Edits to a minibinder against a STAS-like domain protein

The target was a STAS-like domain-containing protein from Rhodanobacteraceae.

Target sequence: MTSNFTINIAQDFSDVPSGRFPEDGPFNGQLFRERFLVPVLKRSEVVDVVLDNAEGYGSSFLEEAFAGLVRVNHFKKDFLKKHLHLMAKTVVARHYKSVIEGLIEKAKPDSSVTSQSRSE

Starting binder sequence: DDVDVSGMTLKEVLELVWRFARAGRNLPQARRNVAELRRRDRSVGMRIILDGLLEMIERAERRNAQ

In silico complex, binder last:
């Protein structure tokens, strides 16, 4: 069968992703989240994200791109564990994988989802 | 007048287009650069980046028209 959808950040997006919003630069976290990750995740498909070989990732980029999946788009953390696969072979990429996993784990939905807050 | 982009890498042209959109300058060139890059690189990633830049260009055009 075919493999999962693969995004190589360094190759397909930028080897120096930085910033949160379009106003911060062309290779920002909002663009990566909304246009590379969300379409695959909304189809309930698995995305493999390769972290290797970038020069580095800005901290604002990582928070917006990955924690924003929970904070802005309201994906459930268990869903992301099953569908968002962070691929890292080098020591540096493994560090960023750990940082991203921590950001996702700490993220909380923004307050725009009032129906869920009422359900209890 | 156009800025000469010969000799620039693909990523350098993308950053230049971003700077044009940010500043609201050279917008006709920015659109031509987007169109050319769409033809030369058909990858999904490039299409997404170029769509984002085009949205910025369009916003800048609306601001300039006000």

No binding was measured; every structure and outcome here is a computed prediction.

Consider first R22→I with E55→H, which was predicted to weaken binding relative to the starting design, our initial reference. Binder R22, on helix 1, had hydrogen-bonded to the backbone of target E23, while E55, on helix 3, had formed a salt bridge with target R35. The mutant could not be placed reliably, and either loss may have mattered.

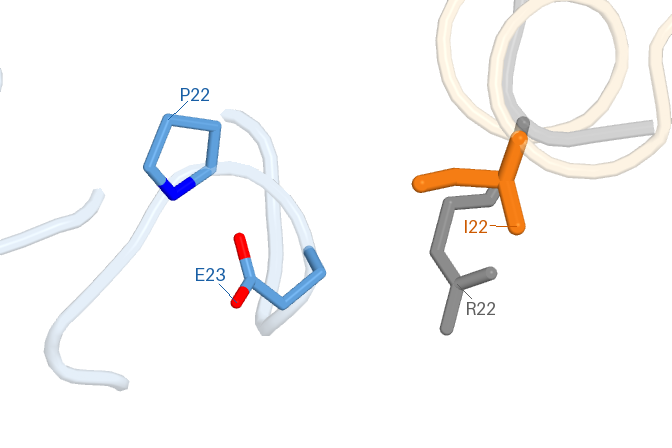
R22→I near target P22 and E23, with the old side chain gray, the new one orange and target residues blue. In every panel, a dashed line is a polar contact in that particular model; some don't hold up in repeat predictions, and the text doesn't count them.

Swapping in E15→D and M56→F gave a weaker predicted binder. E15, on helix 1, had only grazed target P26, and M56, on helix 3, had grazed target P22. With no dependable model of the new complex, such light contacts explained little.

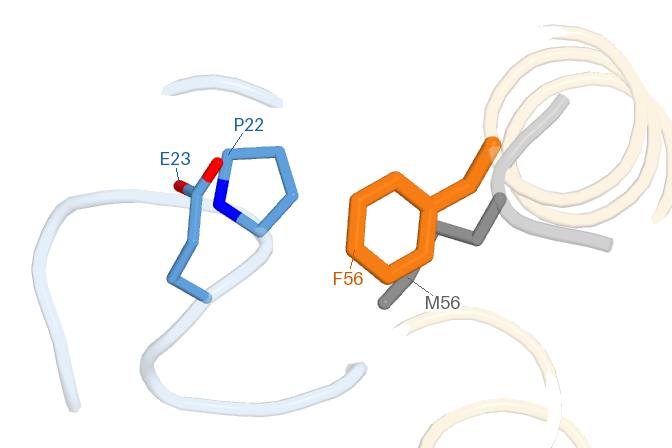
M56→F near target P22 and E23.

The D51→L mutant, on helix 3, seemed in the prediction to bind less strongly than the reference. The aspartate had made no lasting contact with the target, and the mutant's position was uncertain, so the contacts offered no reason.

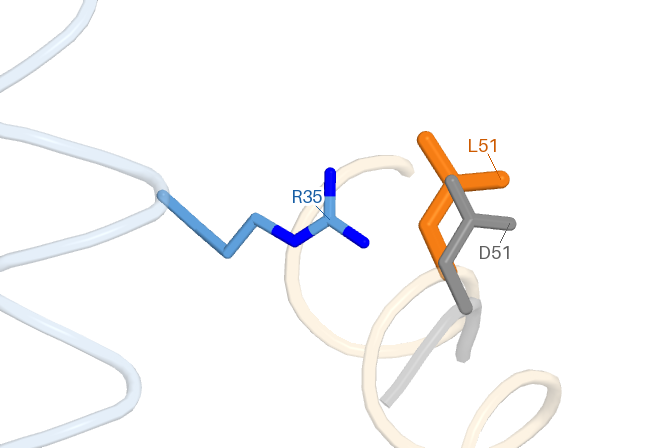
D51→L near target R35.

With W18→S on helix 1, predicted binding was far worse. The tryptophan had hydrogen-bonded to the backbone of target P22 and lain against G25 and P26. Serine has neither that reach nor that broad face, which probably explains why no convincing binding mode emerged.

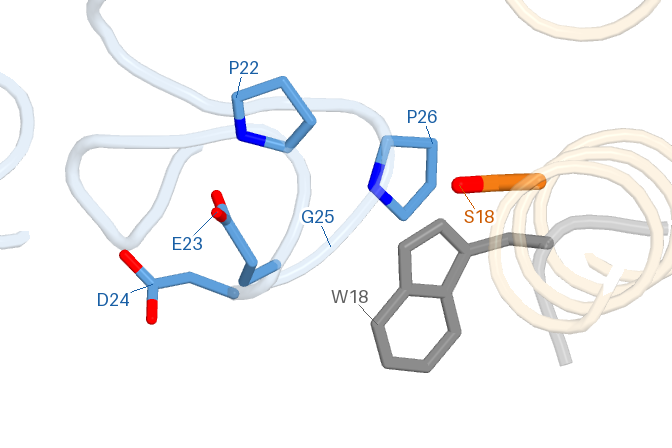
W18→S beside target residues P22 to P26.

Next came K11→L with E15→V, both on helix 1, which greatly weakened predicted binding. Binder K11 had brushed target A10, F13, S14 and D15, and E15 had brushed target P26. Two charged side chains became hydrophobic at once, and the mutant found no settled placement.

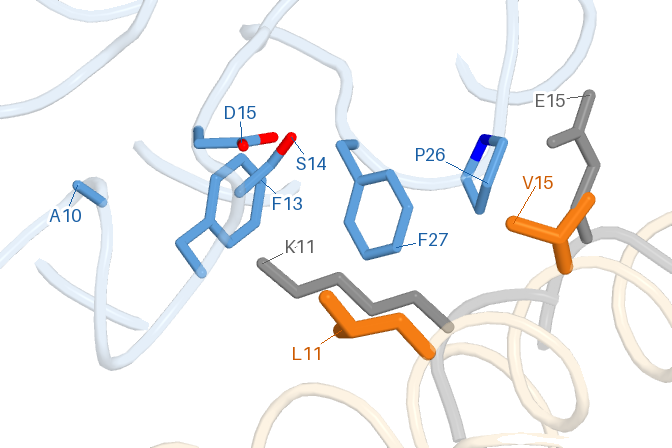
K11→L and E15→V near target A10, F13, S14, D15 and P26.

Making K11→M alone produced a much weaker predicted binder, again without a trustworthy pose. Methionine keeps most of lysine's length but lacks its charged tip. Light as the lysine's contacts had been, its charge or hydrogen bonding apparently mattered beside this loop of the target.

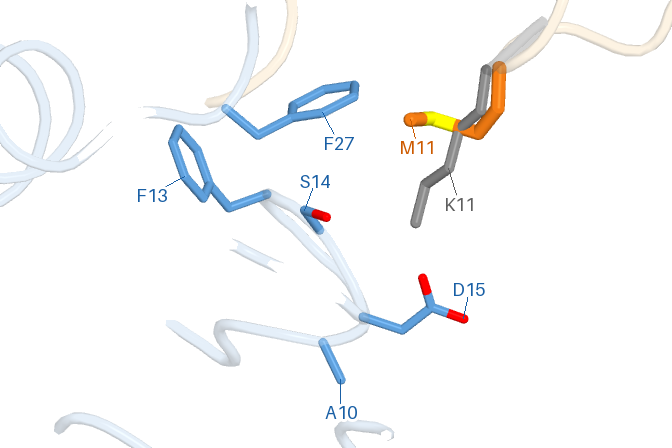
K11→M, overlaid on the reference pose, near target A10, F13, S14 and D15.

The E15→Y mutant appeared to bind more strongly in the model, and became the reference. Where glutamate had hardly reached target P26, tyrosine rested against both P26 and F27, whose rings are natural partners for an aromatic side chain. Binder K11 also gained a salt bridge to target D15, and binder W18 gained packing against target E23, so the benefit may have been spread along the helix.

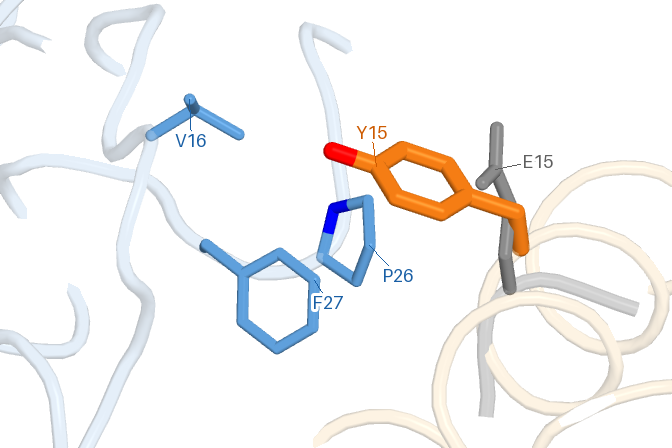
E15→Y near target V16, P26 and F27.

With W18→F in place, the binder was expected to bind far worse. Phenylalanine still covered target E23, D24, G25 and P26, but lost the hydrogen bond to the backbone of P22. Taken with the serine result, this suggested that the site needed tryptophan's ring NH, and perhaps its full size.

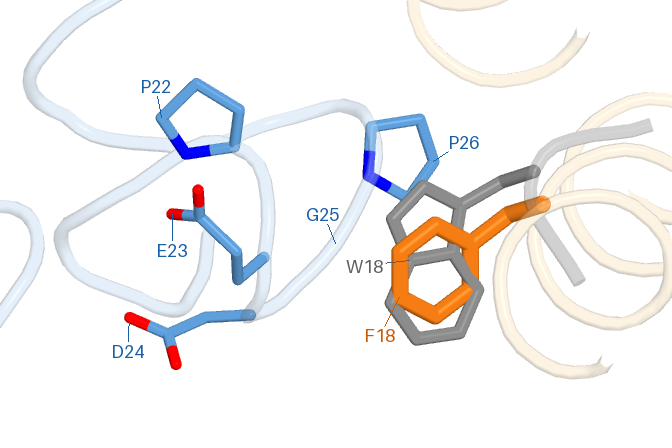
W18→F beside target residues P22 to P26.

Take L14→A with Y15→D, neighbors on helix 1, which lowered predicted affinity. Leucine had packed against target F27, which alanine scarcely reached. Aspartate gave up tyrosine's hold on P26 and F27, keeping only a glancing contact with P26. Both edits uncovered the same hydrophobic patch, and their effects could not be separated.

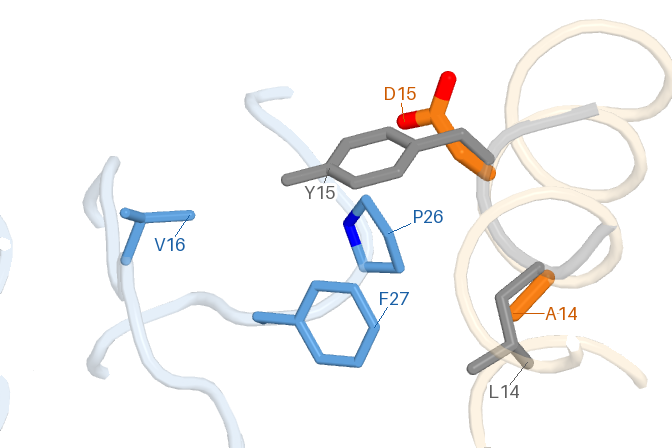
L14→A and Y15→D near target V16, P26 and F27.

Swapping in Y15→W yielded a stronger predicted binder, which was carried forward. Tryptophan kept tyrosine's contacts with target P26 and F27 and extended to G25, where the absence of a side chain lets a flat ring approach the backbone. The salt bridge from binder K11 to target D15 disappeared, so that particular pairing seemed dispensable.

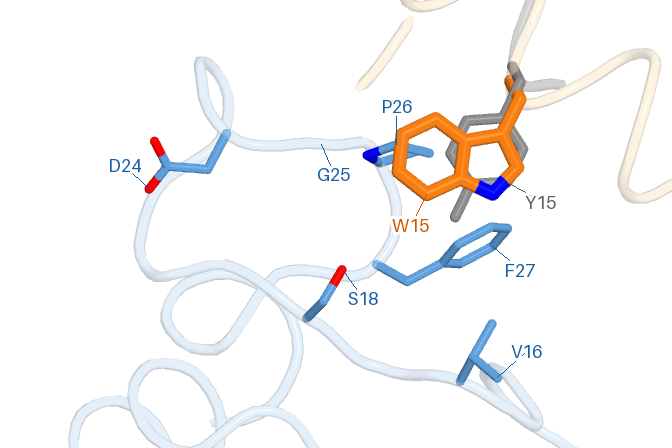
Y15→W near target G25, P26 and F27.

The R22→M mutant seemed, by prediction, to bind about as strongly as the reference, and was not kept. Arginine's hydrogen bond to the backbone of target E23 gave way to methionine packing against the same residue. A long, flexible side chain could apparently serve here without the bond.

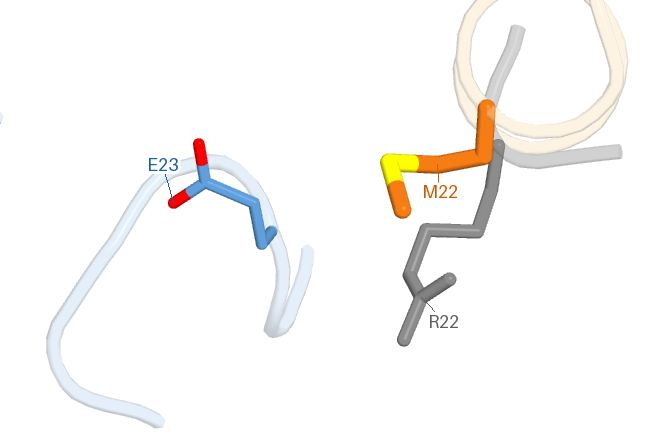
R22→M beside target E23.

With L14→V, the modelled binding improved, and this became the reference. Leucine had contacted only target F27, whereas valine met both P26 and F27. The shorter, branched side chain may have let the helix sit more snugly on the loop while still supplying a hydrophobic surface.

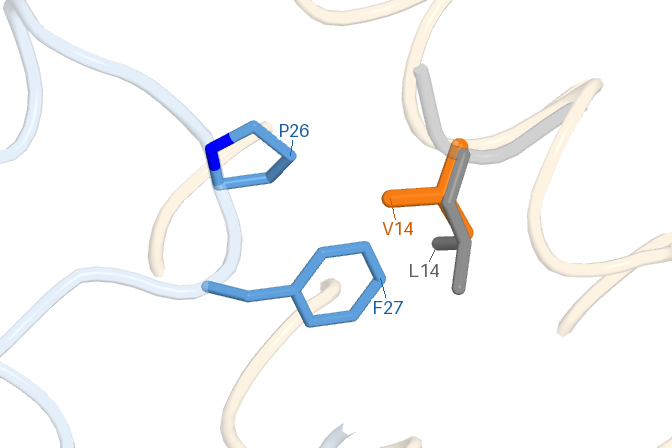
L14→V beside target P26 and F27.

Consider W15→I, which left predicted binding essentially unchanged, so tryptophan stayed. Isoleucine retained the contact with target F27 but lost those with G25 and P26. An aromatic ring was evidently not essential in this background, perhaps because binder V14 and W18 also covered P26.

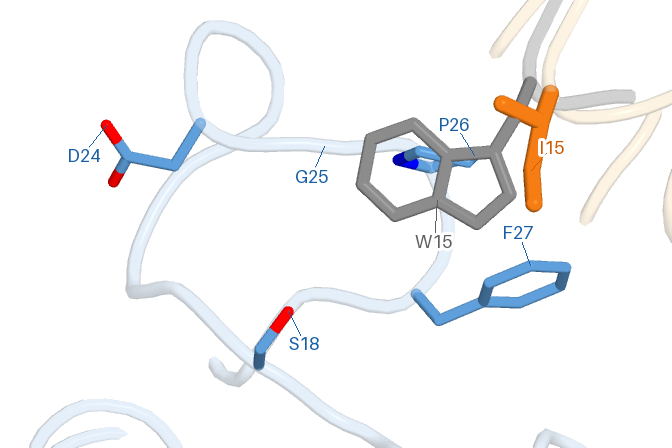
W15→I near target G25, P26 and F27.

Introducing G45→R on helix 3 made a far weaker predicted binder. Glycine had only skimmed target D12 and F36, and arginine packed against both, though without a salt bridge to the aspartate. The added contact did not account for the loss; possibly the long side chain crowded a place where the helix needed to lie close.

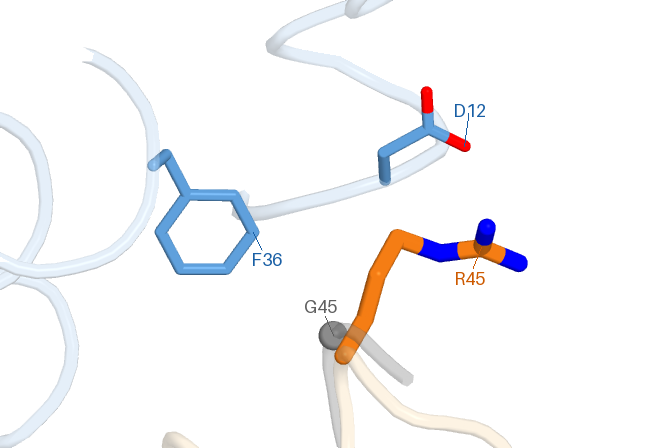
G45→R near target D12 and F36.

The mutant combining K11→R and R22→M was predicted to bind more strongly, and both edits were carried forward. By this stage, binder K11 had been hydrogen-bonding to the backbone of target F13 and packing against F27. Arginine instead bonded to the backbone of target A10 and Q11 and lay against S14 and F27, its forked tip being well suited to neighboring carbonyls. Binder M22 kept the packing on target E23 without the hydrogen bond. Since R22→M had been neutral earlier, K11→R was the likelier contributor, though it was never tested alone.

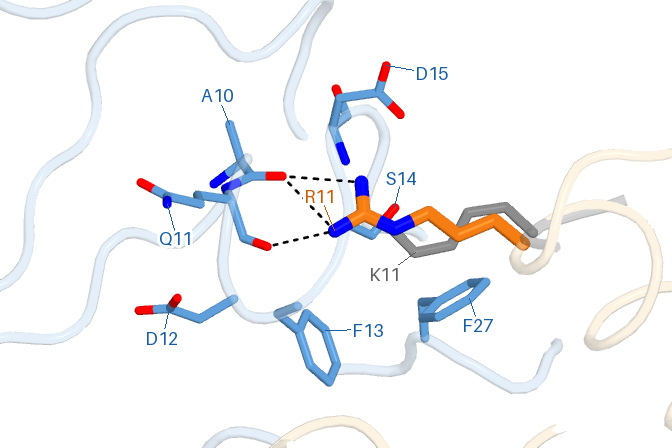
K11→R near target A10, Q11, F13, S14 and F27.

With R11→D and W15→E together, the computed binding fell sharply. Aspartate still touched target F27 but lost the bonds to A10 and Q11 and the contact with S14. Glutamate stayed against target P26 and F27 but no longer reached G25. Two new negative charges facing an acidic region were plausibly unfavorable, although neither edit could be blamed alone.

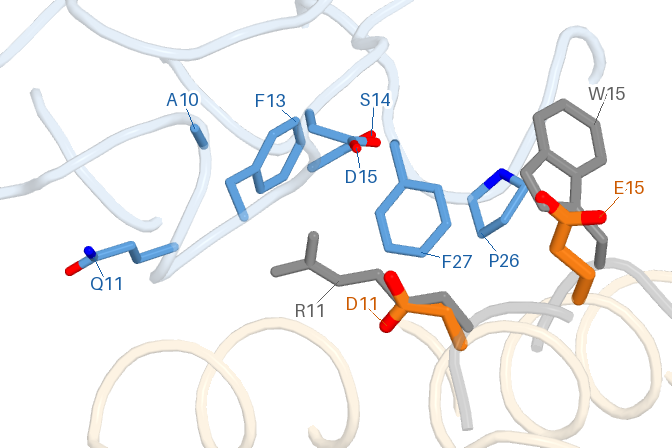
R11→D and W15→E near target A10, Q11, S14, P26 and F27.

Then there was R11→Y, which reduced predicted affinity. Tyrosine packed against target V16 and F27, but arginine's backbone hydrogen bonds and its contact with target S14 were gone, and binder W18 lost its packing on target E23. As with methionine, a largely nonpolar side chain seemed a poor substitute for a charged hydrogen-bond donor.

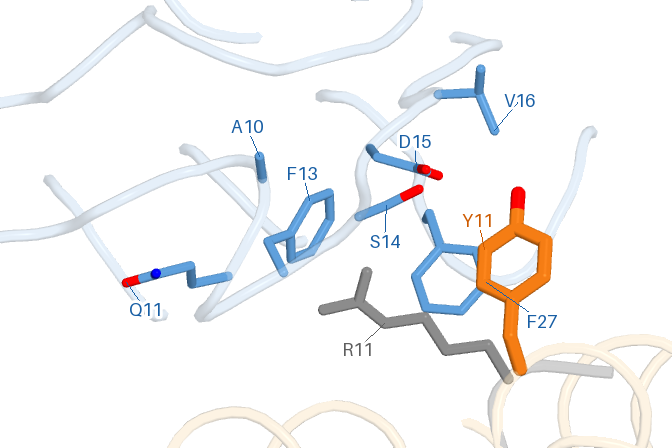
R11→Y near target A10, Q11, S14, V16 and F27.

The best design overall carried K11→R, L14→V, E15→W and R22→M. It was predicted to bind far better than the start, with a confidently modelled interface.

Final binder sequence: DDVDVSGMTLREVVWLVWRFAMAGRNLPQARRNVAELRRRDRSVGMRIILDGLLEMIERAERRNAQ

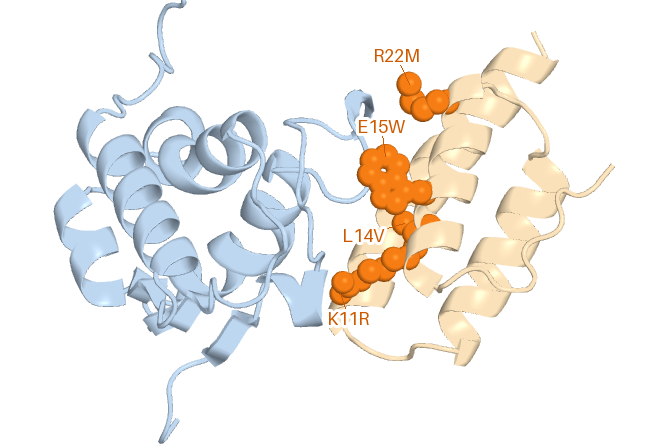
The final complex, with the target pale blue, the binder pale orange and the side chains that differ from the start as orange spheres.

The predictions favored a binder whose first helix covered the target loop from P22 to F27 with hydrophobic side chains and hydrogen-bonded to the target's backbone. Binder position 18 needed tryptophan, bonding to target P22 and lying along E23 to P26. Position 11 did best with a long, positively charged donor, arginine, reaching target A10 and Q11. Between them, the models preferred a compact valine at 14 and a sizeable hydrophobic residue at 15, tryptophan or isoleucine, against target F27. Position 22 accepted either arginine or methionine.

On helix 3, binder I48 packed against target L31, R35 and F36, I49 against F13 and F27, and M56 against P22. The two isoleucines were never varied, so their value was inferred from contacts alone. The predictions argued against replacing binder W18, removing the positive charge at 11, putting an acid at 15, swapping D51 for leucine, or filling the space at G45 with a side chain as large as arginine.